Antibody edits against an Mth938 domain-containing protein

The target is the Mth938 domain-containing protein of Didymodactylos carnosus: MDENADVRKKSPKINSISWGHMDVDGIGKGKDFKLYPGGASEWDWNVSNTKHTPGIQLMDVEELIRHESEYIVLSKGMKNQLEISKEVREHLENVKGSSSIKEYYIKTTEEAVEIYNKLANGNKRVGALIHSTC

The starting antibody Fv, numbered sequentially along each chain, is: VH: QVQLVQSGAEVRKPGASVKVSCKASGDTSTSYGISWVRQAPGQGLEWMGGIALRSGKTNYAQAFQGRVTITANESTSTAYMELSSLRSEDTAIYYCARRNLFFLLLDYWGAGTLVTVSS VL: DIQMTQSPSTLSASIGDRVTITCRASEGIYSILAWYQQKPGKAPKLLIYKASSLESGAPSRFSGSGSGTDFTLTISSLQPDDFATYYCQQAYRLPLTFGGGTKLEIK

A model of the two together, with the target as the first chain:
């Protein structure tokens, strides 16, 4: 089987974002989302025991990679209160050269949504963790 | 059930090359890598290198840089390891293992391929 | 490269014993460490990941602990099936490196 045997799944567009509210095209509405090629799901912080401090967990990011994301967008919340620990940042950097990750971004939620949508509209395999409150 | 099936045992003379294959089945995702780990008789485990199936990115341990070439065919979920300029100390069991691309752990292993280098 | 030092290299123990194997990294790797079990003539098998998380299907008598540079694998009550060689592996960055192994033998 030649190239393109894999399914070219599209990352869903984020239609709107405001405090505590996010609308993901073809998926639905919620507060926090994991988005990736082929879909999105609500990001339940209890599953990974995610808190604002120390922040995003390794398990949260690994899920994006499991869904074949090549670009990773991590939001820090609307008010920069969601942390990303030194461990997670260092590990992302360490694995970038040995994985399918092409680039990652750590931004405020508004900037993260803009970058995510730009990549998704450009048909990039982009995954994101988007937190719509603090 | 993820399974890694390796090609059969090989016998080579010093100076030759050997190419071992590893086919993954039971998981159709390409979000994993394949690593190669060898174990000489009575010795420990030595990581040689690996490849991420989707991106084709390769990484090699310094000891094998220049002698090992790892390739893959994503559509068949098959990886290959070629070791050149063989010496008697390359006699070992060569394992392939599926590498989680984020946690870098080796969660499934092939049964190993014995490569014997003798004159 | 991150050097992994494992001790002891050989350990003799009896069925029912509590066994502890240690592993030290040459630099901090947080908790990004795996343990493997290898029985004679078989491929290694993942036992513990993230220093302390037990792989699915592994017996509950196995536990892992540690962070930073110092890590421990513990078998709470040794069973006949546990006589094997154990390897730690740092999974923090490439190249992947293993400890030298601990051969656990019947006393």

Every structure and binding outcome here is computed, not measured.

1. Do heavy-chain arginine in place of Ser31, heavy-chain leucine in place of Arg99 and light-chain arginine in place of Tyr92 sacrifice predicted binding strength? No, it is roughly preserved, and the starting design remains the incumbent. In CDR-L3, Arg92 turns a hydrogen bond with target Glu90 into a salt bridge. In CDR-H1, Arg31 trades target Glu68 for Ile65 and Arg66, while Leu99 in CDR-H3 loses a hydrogen bond to the target's Ser98 backbone. Gains and losses may cancel.

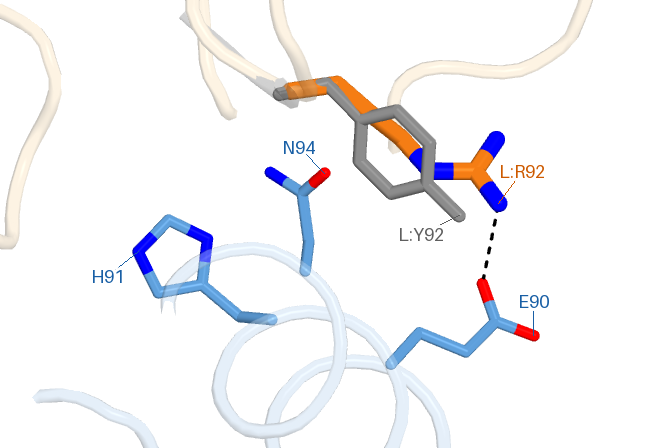
Light-chain arginine (orange) in place of Tyr92 (gray), with target Glu90, His91 and Asn94 (blue). Here and below, any dashes link polar atoms that lie close in one sampled model; the discussion ignores those that don't recur across predictions.

2. True or false: with heavy-chain glutamine in place of Arg99 and light-chain serine in place of Ala91, predicted binding is weaker than the incumbent's. False; it is roughly equal, and the incumbent stays. Serine, like alanine, only grazes target His91. Glutamine gives up the bond to target Ser98, again suggesting that this bond is dispensable.

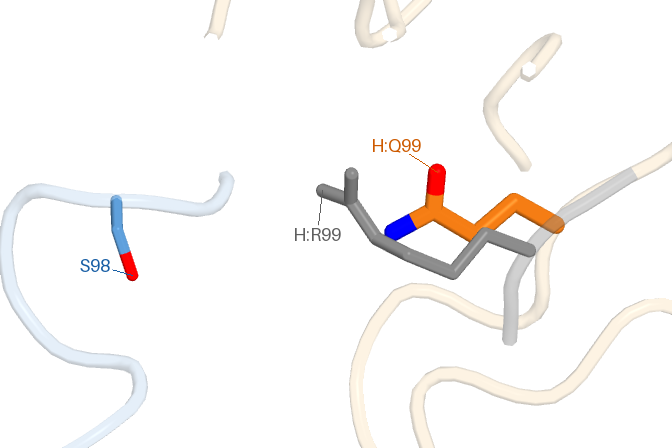
Heavy-chain glutamine in place of Arg99, with target Ser98.

3. Is predicted binding preserved, improved or reduced with heavy-chain glutamate in place of Arg54, aspartate in place of Ser55 and leucine in place of Asn59? Greatly reduced. In CDR-H2, position 54 exchanges one like-charged neighbor, target Arg125, for another, Glu70. Asp55 loses serine's hydrogen bond to the target's Ser99 backbone, and Leu59 slips off target Ser98. Repulsion and a looser hold on this stretch probably combine.

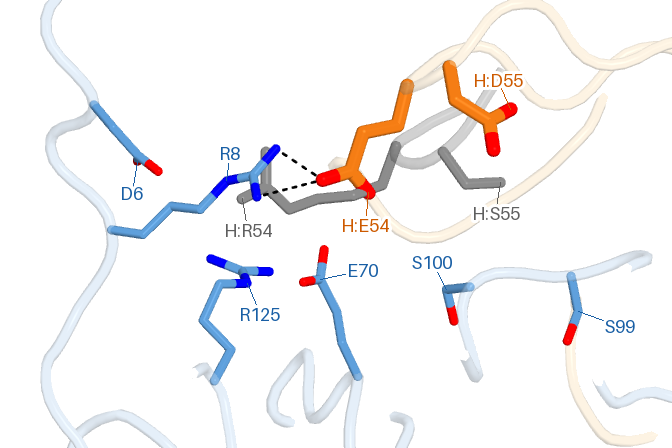
Heavy-chain glutamate and aspartate in place of Arg54 and Ser55, with target Glu70, Ser99 and Arg125.

4. Would heavy-chain leucine in place of Ser55, with light-chain glutamate in place of Ile32 and histidine in place of Tyr92, hurt predicted binding? Yes, badly. No reliable bound arrangement emerges, so only the old contacts offer clues. Leucine cannot form serine's side-chain hydrogen bond, and glutamate puts a charge where CDR-L1's Ile32 rests against target His91, near an already acidic helix.

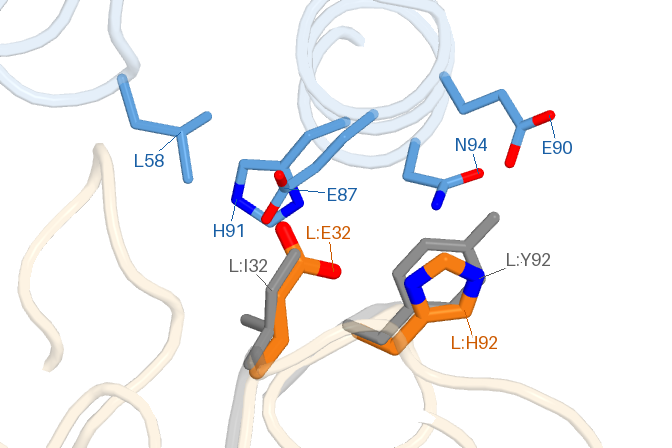
Light-chain histidine and glutamate in place of Tyr92 and Ile32, laid onto the earlier pose, with target Glu87, Glu90 and His91.

5. Is a variant with heavy-chain tryptophan in place of Leu104, plus light-chain tryptophan in place of Lys50 and threonine in place of Tyr92, predicted to bind better, worse or the same? Much worse, and its placement on the target is uncertain. In the incumbent, Leu104 in CDR-H3 meets target Val95, and Lys50 in CDR-L2 brushes target Met59. The bulky tryptophans may crowd these spots, while threonine may be too short to reach target Glu90.

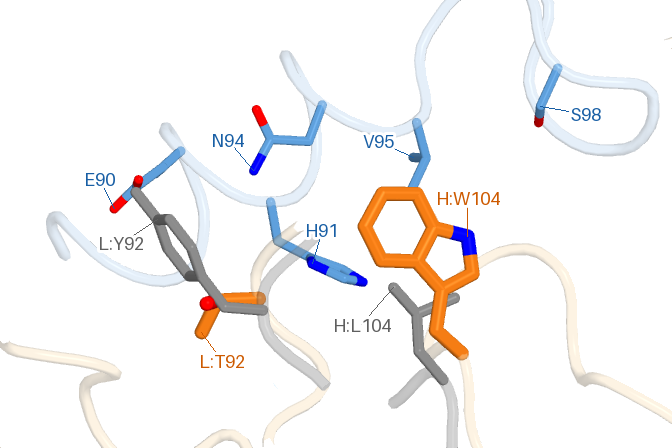
Light-chain threonine in place of Tyr92 and heavy-chain tryptophan in place of Leu104, with target Glu90, Asn94 and Val95.

6. Do heavy-chain serine in place of Arg99 and light-chain leucine in place of Arg93 sacrifice predicted strength? Yes. Leucine keeps arginine's contact with target Asn94. Serine loses the bond to target Ser98, and CDR-H2 loses contacts with target Ser99, but both losses also occur in trials 1 and 2 with no net cost. The contacts leave this decline unexplained.

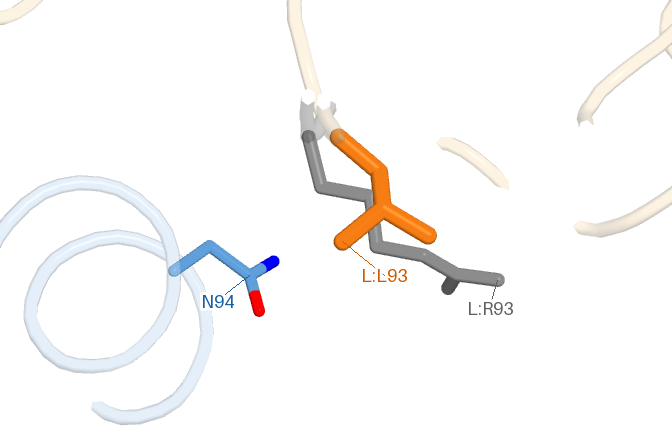
Light-chain leucine in place of Arg93, with target Asn94.

7. True or false: heavy-chain proline in place of Ser29, with light-chain leucine in place of Tyr30 and lysine in place of Leu94, weakens predicted binding. True, by a wide margin. Pro29 settles against target Glu68, but Lys94 abandons leucine's contact with target Ser98. In CDR-L1, Leu30 still lies against target Glu87 and Glu90, yet lacks the hydroxyl that bonds to Glu90. Either light-chain loss could contribute.

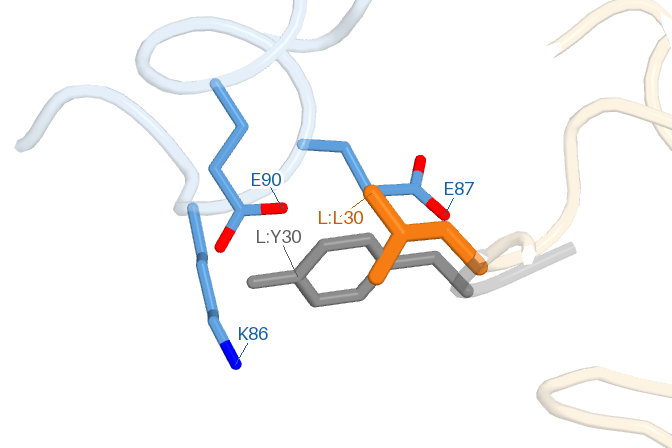
Light-chain leucine in place of Tyr30, with target Lys86, Glu87 and Glu90.

8. Is predicted binding preserved, improved or reduced by heavy-chain glutamine in place of Arg54, heavy-chain tyrosine in place of Phe103 and light-chain asparagine in place of Arg93? Sharply reduced, with no dependable model of the complex. Phe103 in CDR-H3 sits against target Leu58, Met59 and Glu62, where an added hydroxyl may fit poorly. Removing the arginines could also weaken attraction to the target's glutamates.

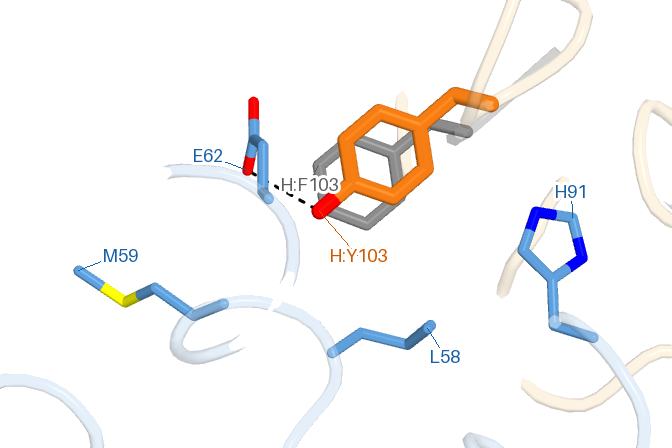
Heavy-chain tyrosine in place of Phe103, with target Leu58, Met59 and Glu62.

9. Would heavy-chain glutamine in place of Asn100, with light-chain leucine in place of Ile32 and phenylalanine in place of Tyr92, hurt predicted binding? No, it helps, and this variant becomes the incumbent. Leu32 keeps target His91 and also reaches Leu58. Phe92 presses against target Glu90 instead of hydrogen bonding to it, and retains its backbone bonds to target His91 and Asn94. Gln100 drops a hydrogen bond to target Glu62. Better nonpolar packing plausibly outweighs the lost bonds, though no edit is tested alone.

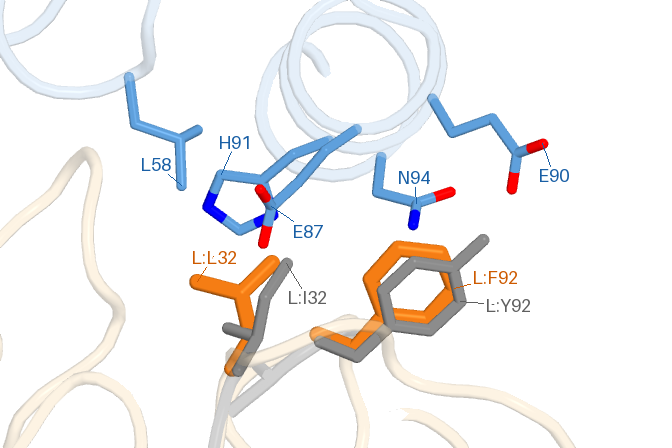
Light-chain phenylalanine and leucine in place of Tyr92 and Ile32, with target Leu58, Glu90, His91 and Asn94.

10. With heavy-chain isoleucine in place of Arg54, lysine in place of Asn59 and proline in place of Phe102, is predicted binding better, worse or the same? Far worse, with no convincing docked position. In the incumbent, Phe102 in CDR-H3 nestles between the target's helices, against Leu58, Val61, Glu62, Ile65, His91, Leu92 and Val95. Proline cannot fill that space and may bend the loop. Isoleucine also removes Arg54's salt bridge to target Glu68, so the cause may be shared.

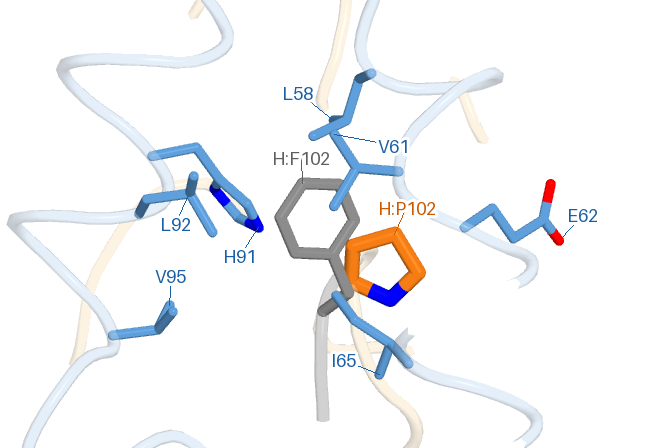
Heavy-chain proline in place of Phe102, with target Leu58, Val61, Ile65, His91, Leu92 and Val95.

11. Do heavy-chain valine in place of Thr30, light-chain glycine in place of Ser31 and light-chain tyrosine in place of Ala91 sacrifice predicted strength? Yes, a great deal. Ser31 hydrogen bonds to target Glu87 through both side chain and backbone, and glycine keeps neither link, a likely cost. Val30 loses threonine's faint touch on target Arg66 and Glu68, while Tyr91 adds bulk but still only skims target His91.

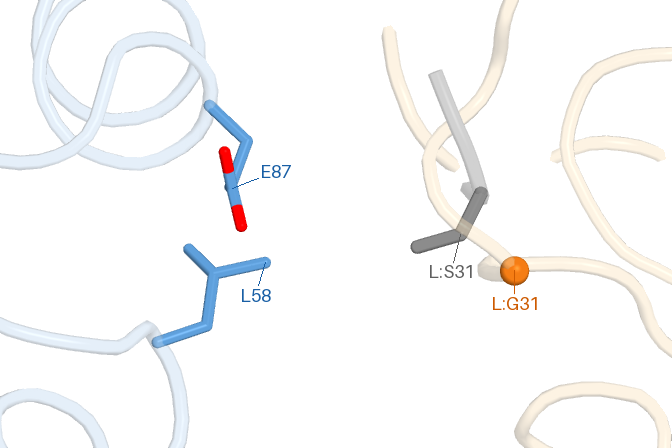
Light-chain glycine in place of Ser31, with target Leu58 and Glu87.

12. True or false: heavy-chain tryptophan in place of Leu101 and light-chain histidine in place of Ala91 weaken predicted binding. True. In CDR-H3, tryptophan keeps target Ser99 and adds target Ile65 and Ile101, while the histidine gains nothing over alanine. Heavy-chain Lys57 loses its bond to the target's Lys96 backbone. The larger side chains may strain the fit, but the contacts do not settle it.

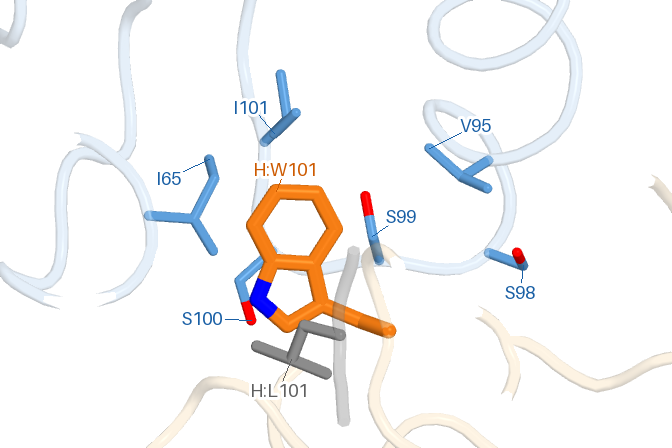
Heavy-chain tryptophan in place of Leu101, with target Ile65, Ser99 and Ile101.

13. Is predicted binding preserved, improved or reduced with heavy-chain leucine in place of Gly33 and isoleucine in place of Leu101? Improved, and both edits carry forward in a new incumbent. The isoleucine moves from target Ser99 to the nonpolar target Ile65 and Ile101. Leu33 in CDR-H1 covers target Ser99, which glycine does not reach, and heavy-chain Lys57 bonds to the target's Gly97 backbone. The pair seems to cover this patch without tryptophan's bulk.

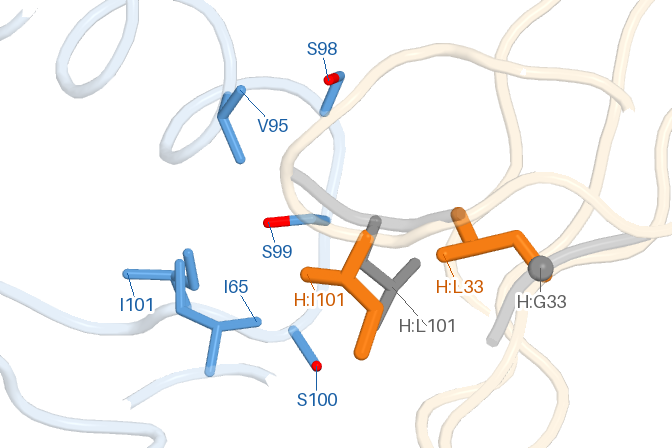
Heavy-chain isoleucine and leucine in place of Leu101 and Gly33, with target Ile65, Ser99 and Ile101.

14. Would heavy-chain serine in place of Ala52, heavy-chain arginine in place of Leu104 and light-chain tyrosine in place of Phe92 hurt predicted binding? Yes, severely. Arg104 leaves target His91 for Val95 and hydrogen bonds to target Ser98 and the Asn94 backbone. Tyr92 regains its bond to target Glu90 but loses its backbone bond to target His91. Neither residue at position 52 holds steady contact. With new bonds offsetting lost contacts, the large drop has no clear explanation.

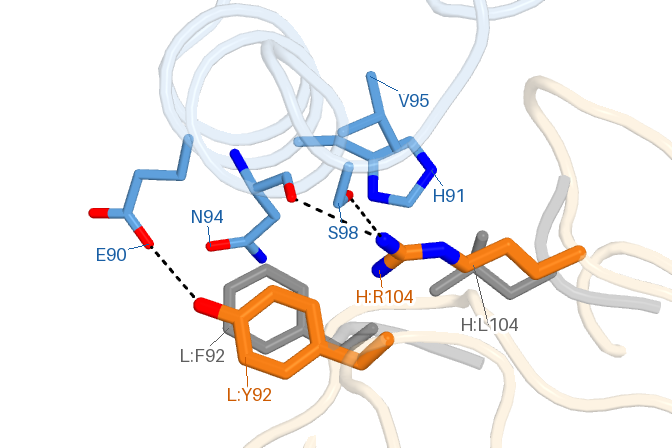
Light-chain tyrosine in place of Phe92 and heavy-chain arginine in place of Leu104, with target Glu90, His91, Asn94 and Ser98.

15. With heavy-chain glutamine in place of Arg99, leucine in place of Phe103 and arginine in place of Leu104, is predicted binding better, worse or the same? Better, making this the incumbent. Arg104 forms the same bonds as in trial 14, but now lies along both target His91 and Val95. Leu103 keeps target Met59 and Glu62 while releasing Leu58, and Gln99 lets go of target Ser98. Arg104 may work best when it takes over Ser98 from Arg99, with one fewer positive charge nearby.

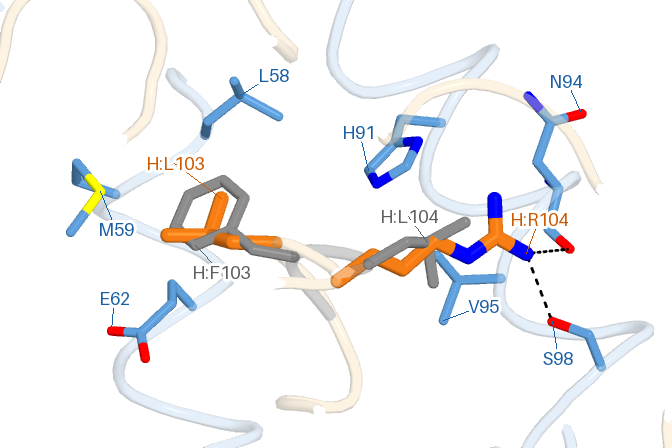
Heavy-chain leucine and arginine in place of Phe103 and Leu104, with target Met59, Glu62, His91, Asn94, Val95 and Ser98.

16. Do heavy-chain threonine in place of Lys57, histidine in place of Ile101 and tyrosine in place of Arg104 sacrifice predicted strength? Yes, substantially. Threonine loses lysine's bond to the target's Gly97 backbone. Histidine leaves target Ile65 and Ile101 to hydrogen bond with target Ser100. Tyrosine keeps most of arginine's contacts, except the bond to the target's Asn94 backbone. The new polar contacts apparently cannot repay these losses.

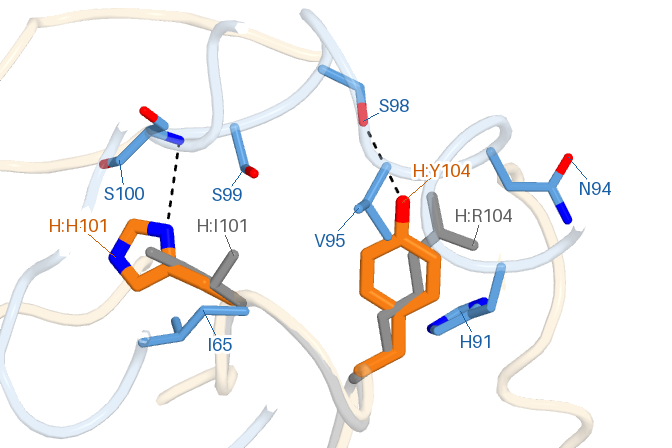
Heavy-chain histidine and tyrosine in place of Ile101 and Arg104, with target Ile65, Asn94, Ser98 and Ser100.

17. True or false: heavy-chain alanine in place of Ile101, with light-chain valine in place of Tyr30 and phenylalanine in place of Leu94, weakens predicted binding. True, markedly. Alanine keeps target Ile65 and gains Glu62 and Arg66, but loses target Ile101. Valine loses target Lys86 and the hydrogen bond to Glu90, and Phe94 finds no stable partner. Heavy-chain Arg54's salt bridge to target Glu70 also disappears. The shorter side chains may let the antibody shift.

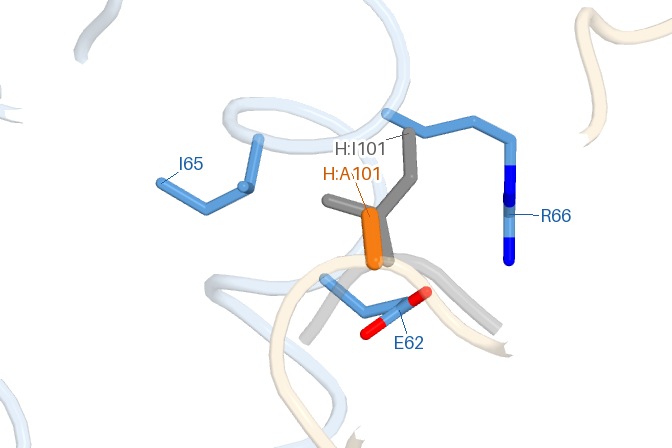
Heavy-chain alanine in place of Ile101, the old binder laid onto the new pose, with target Glu62, Ile65 and Arg66.

The best design overall comes from trial 15 and is predicted to bind far better than the start, with a confidently modelled interface. It carries heavy-chain Leu33, Gln99, Gln100, Ile101, Leu103 and Arg104, and light-chain Leu32 and Phe92.

Its sequence is: VH: QVQLVQSGAEVRKPGASVKVSCKASGDTSTSYLISWVRQAPGQGLEWMGGIALRSGKTNYAQAFQGRVTITANESTSTAYMELSSLRSEDTAIYYCARQQIFLRLLDYWGAGTLVTVSS VL: DIQMTQSPSTLSASIGDRVTITCRASEGIYSLLAWYQQKPGKAPKLLIYKASSLESGAPSRFSGSGSGTDFTLTISSLQPDDFATYYCQQAFRLPLTFGGGTKLEIK

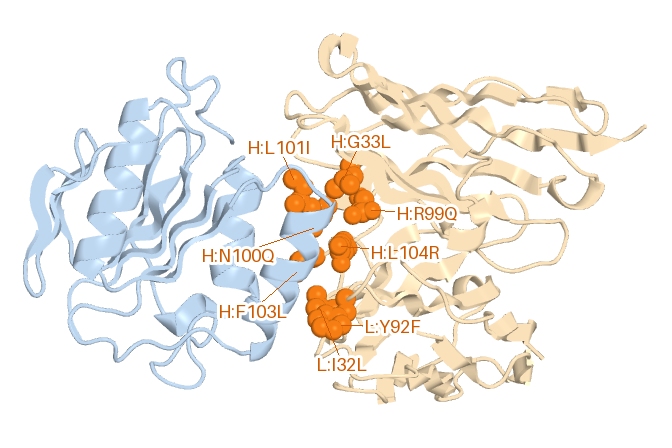
The final complex, with the target pale blue, the binder pale orange and side chains that differ from the start as orange spheres.

What does this target want from a binder? The predictions favor a nonpolar center: heavy-chain Phe102 between the target's helices, heavy-chain Ile101 against target Ile65 and Ile101, heavy-chain Leu103 against target Met59, and light-chain Leu32 and Phe92 against target Leu58, His91 and Glu90.

Around that center, they favor hydrogen bond donors and positive charge. Light-chain Tyr30 and Ser31 bond to target Glu90 and Glu87, and heavy-chain Arg54 pairs with target Glu68 and Glu70. Heavy-chain Ser55, Lys57 and Asn59 hold the target backbone from Gly97 to Ser99. Heavy-chain Arg104 bonds to target Asn94 and Ser98, and is favored in the company of Gln99 and Leu103.

The predictions disfavor acidic residues near the target's glutamates, proline at heavy-chain 102, and tiny, polar or very bulky residues at heavy-chain 101. They also disfavor large rings at heavy-chain 104 or light-chain 91, and loss of the hydroxyls at light-chain 30 and 31. Because every trial combines edits, each of these preferences is an inference.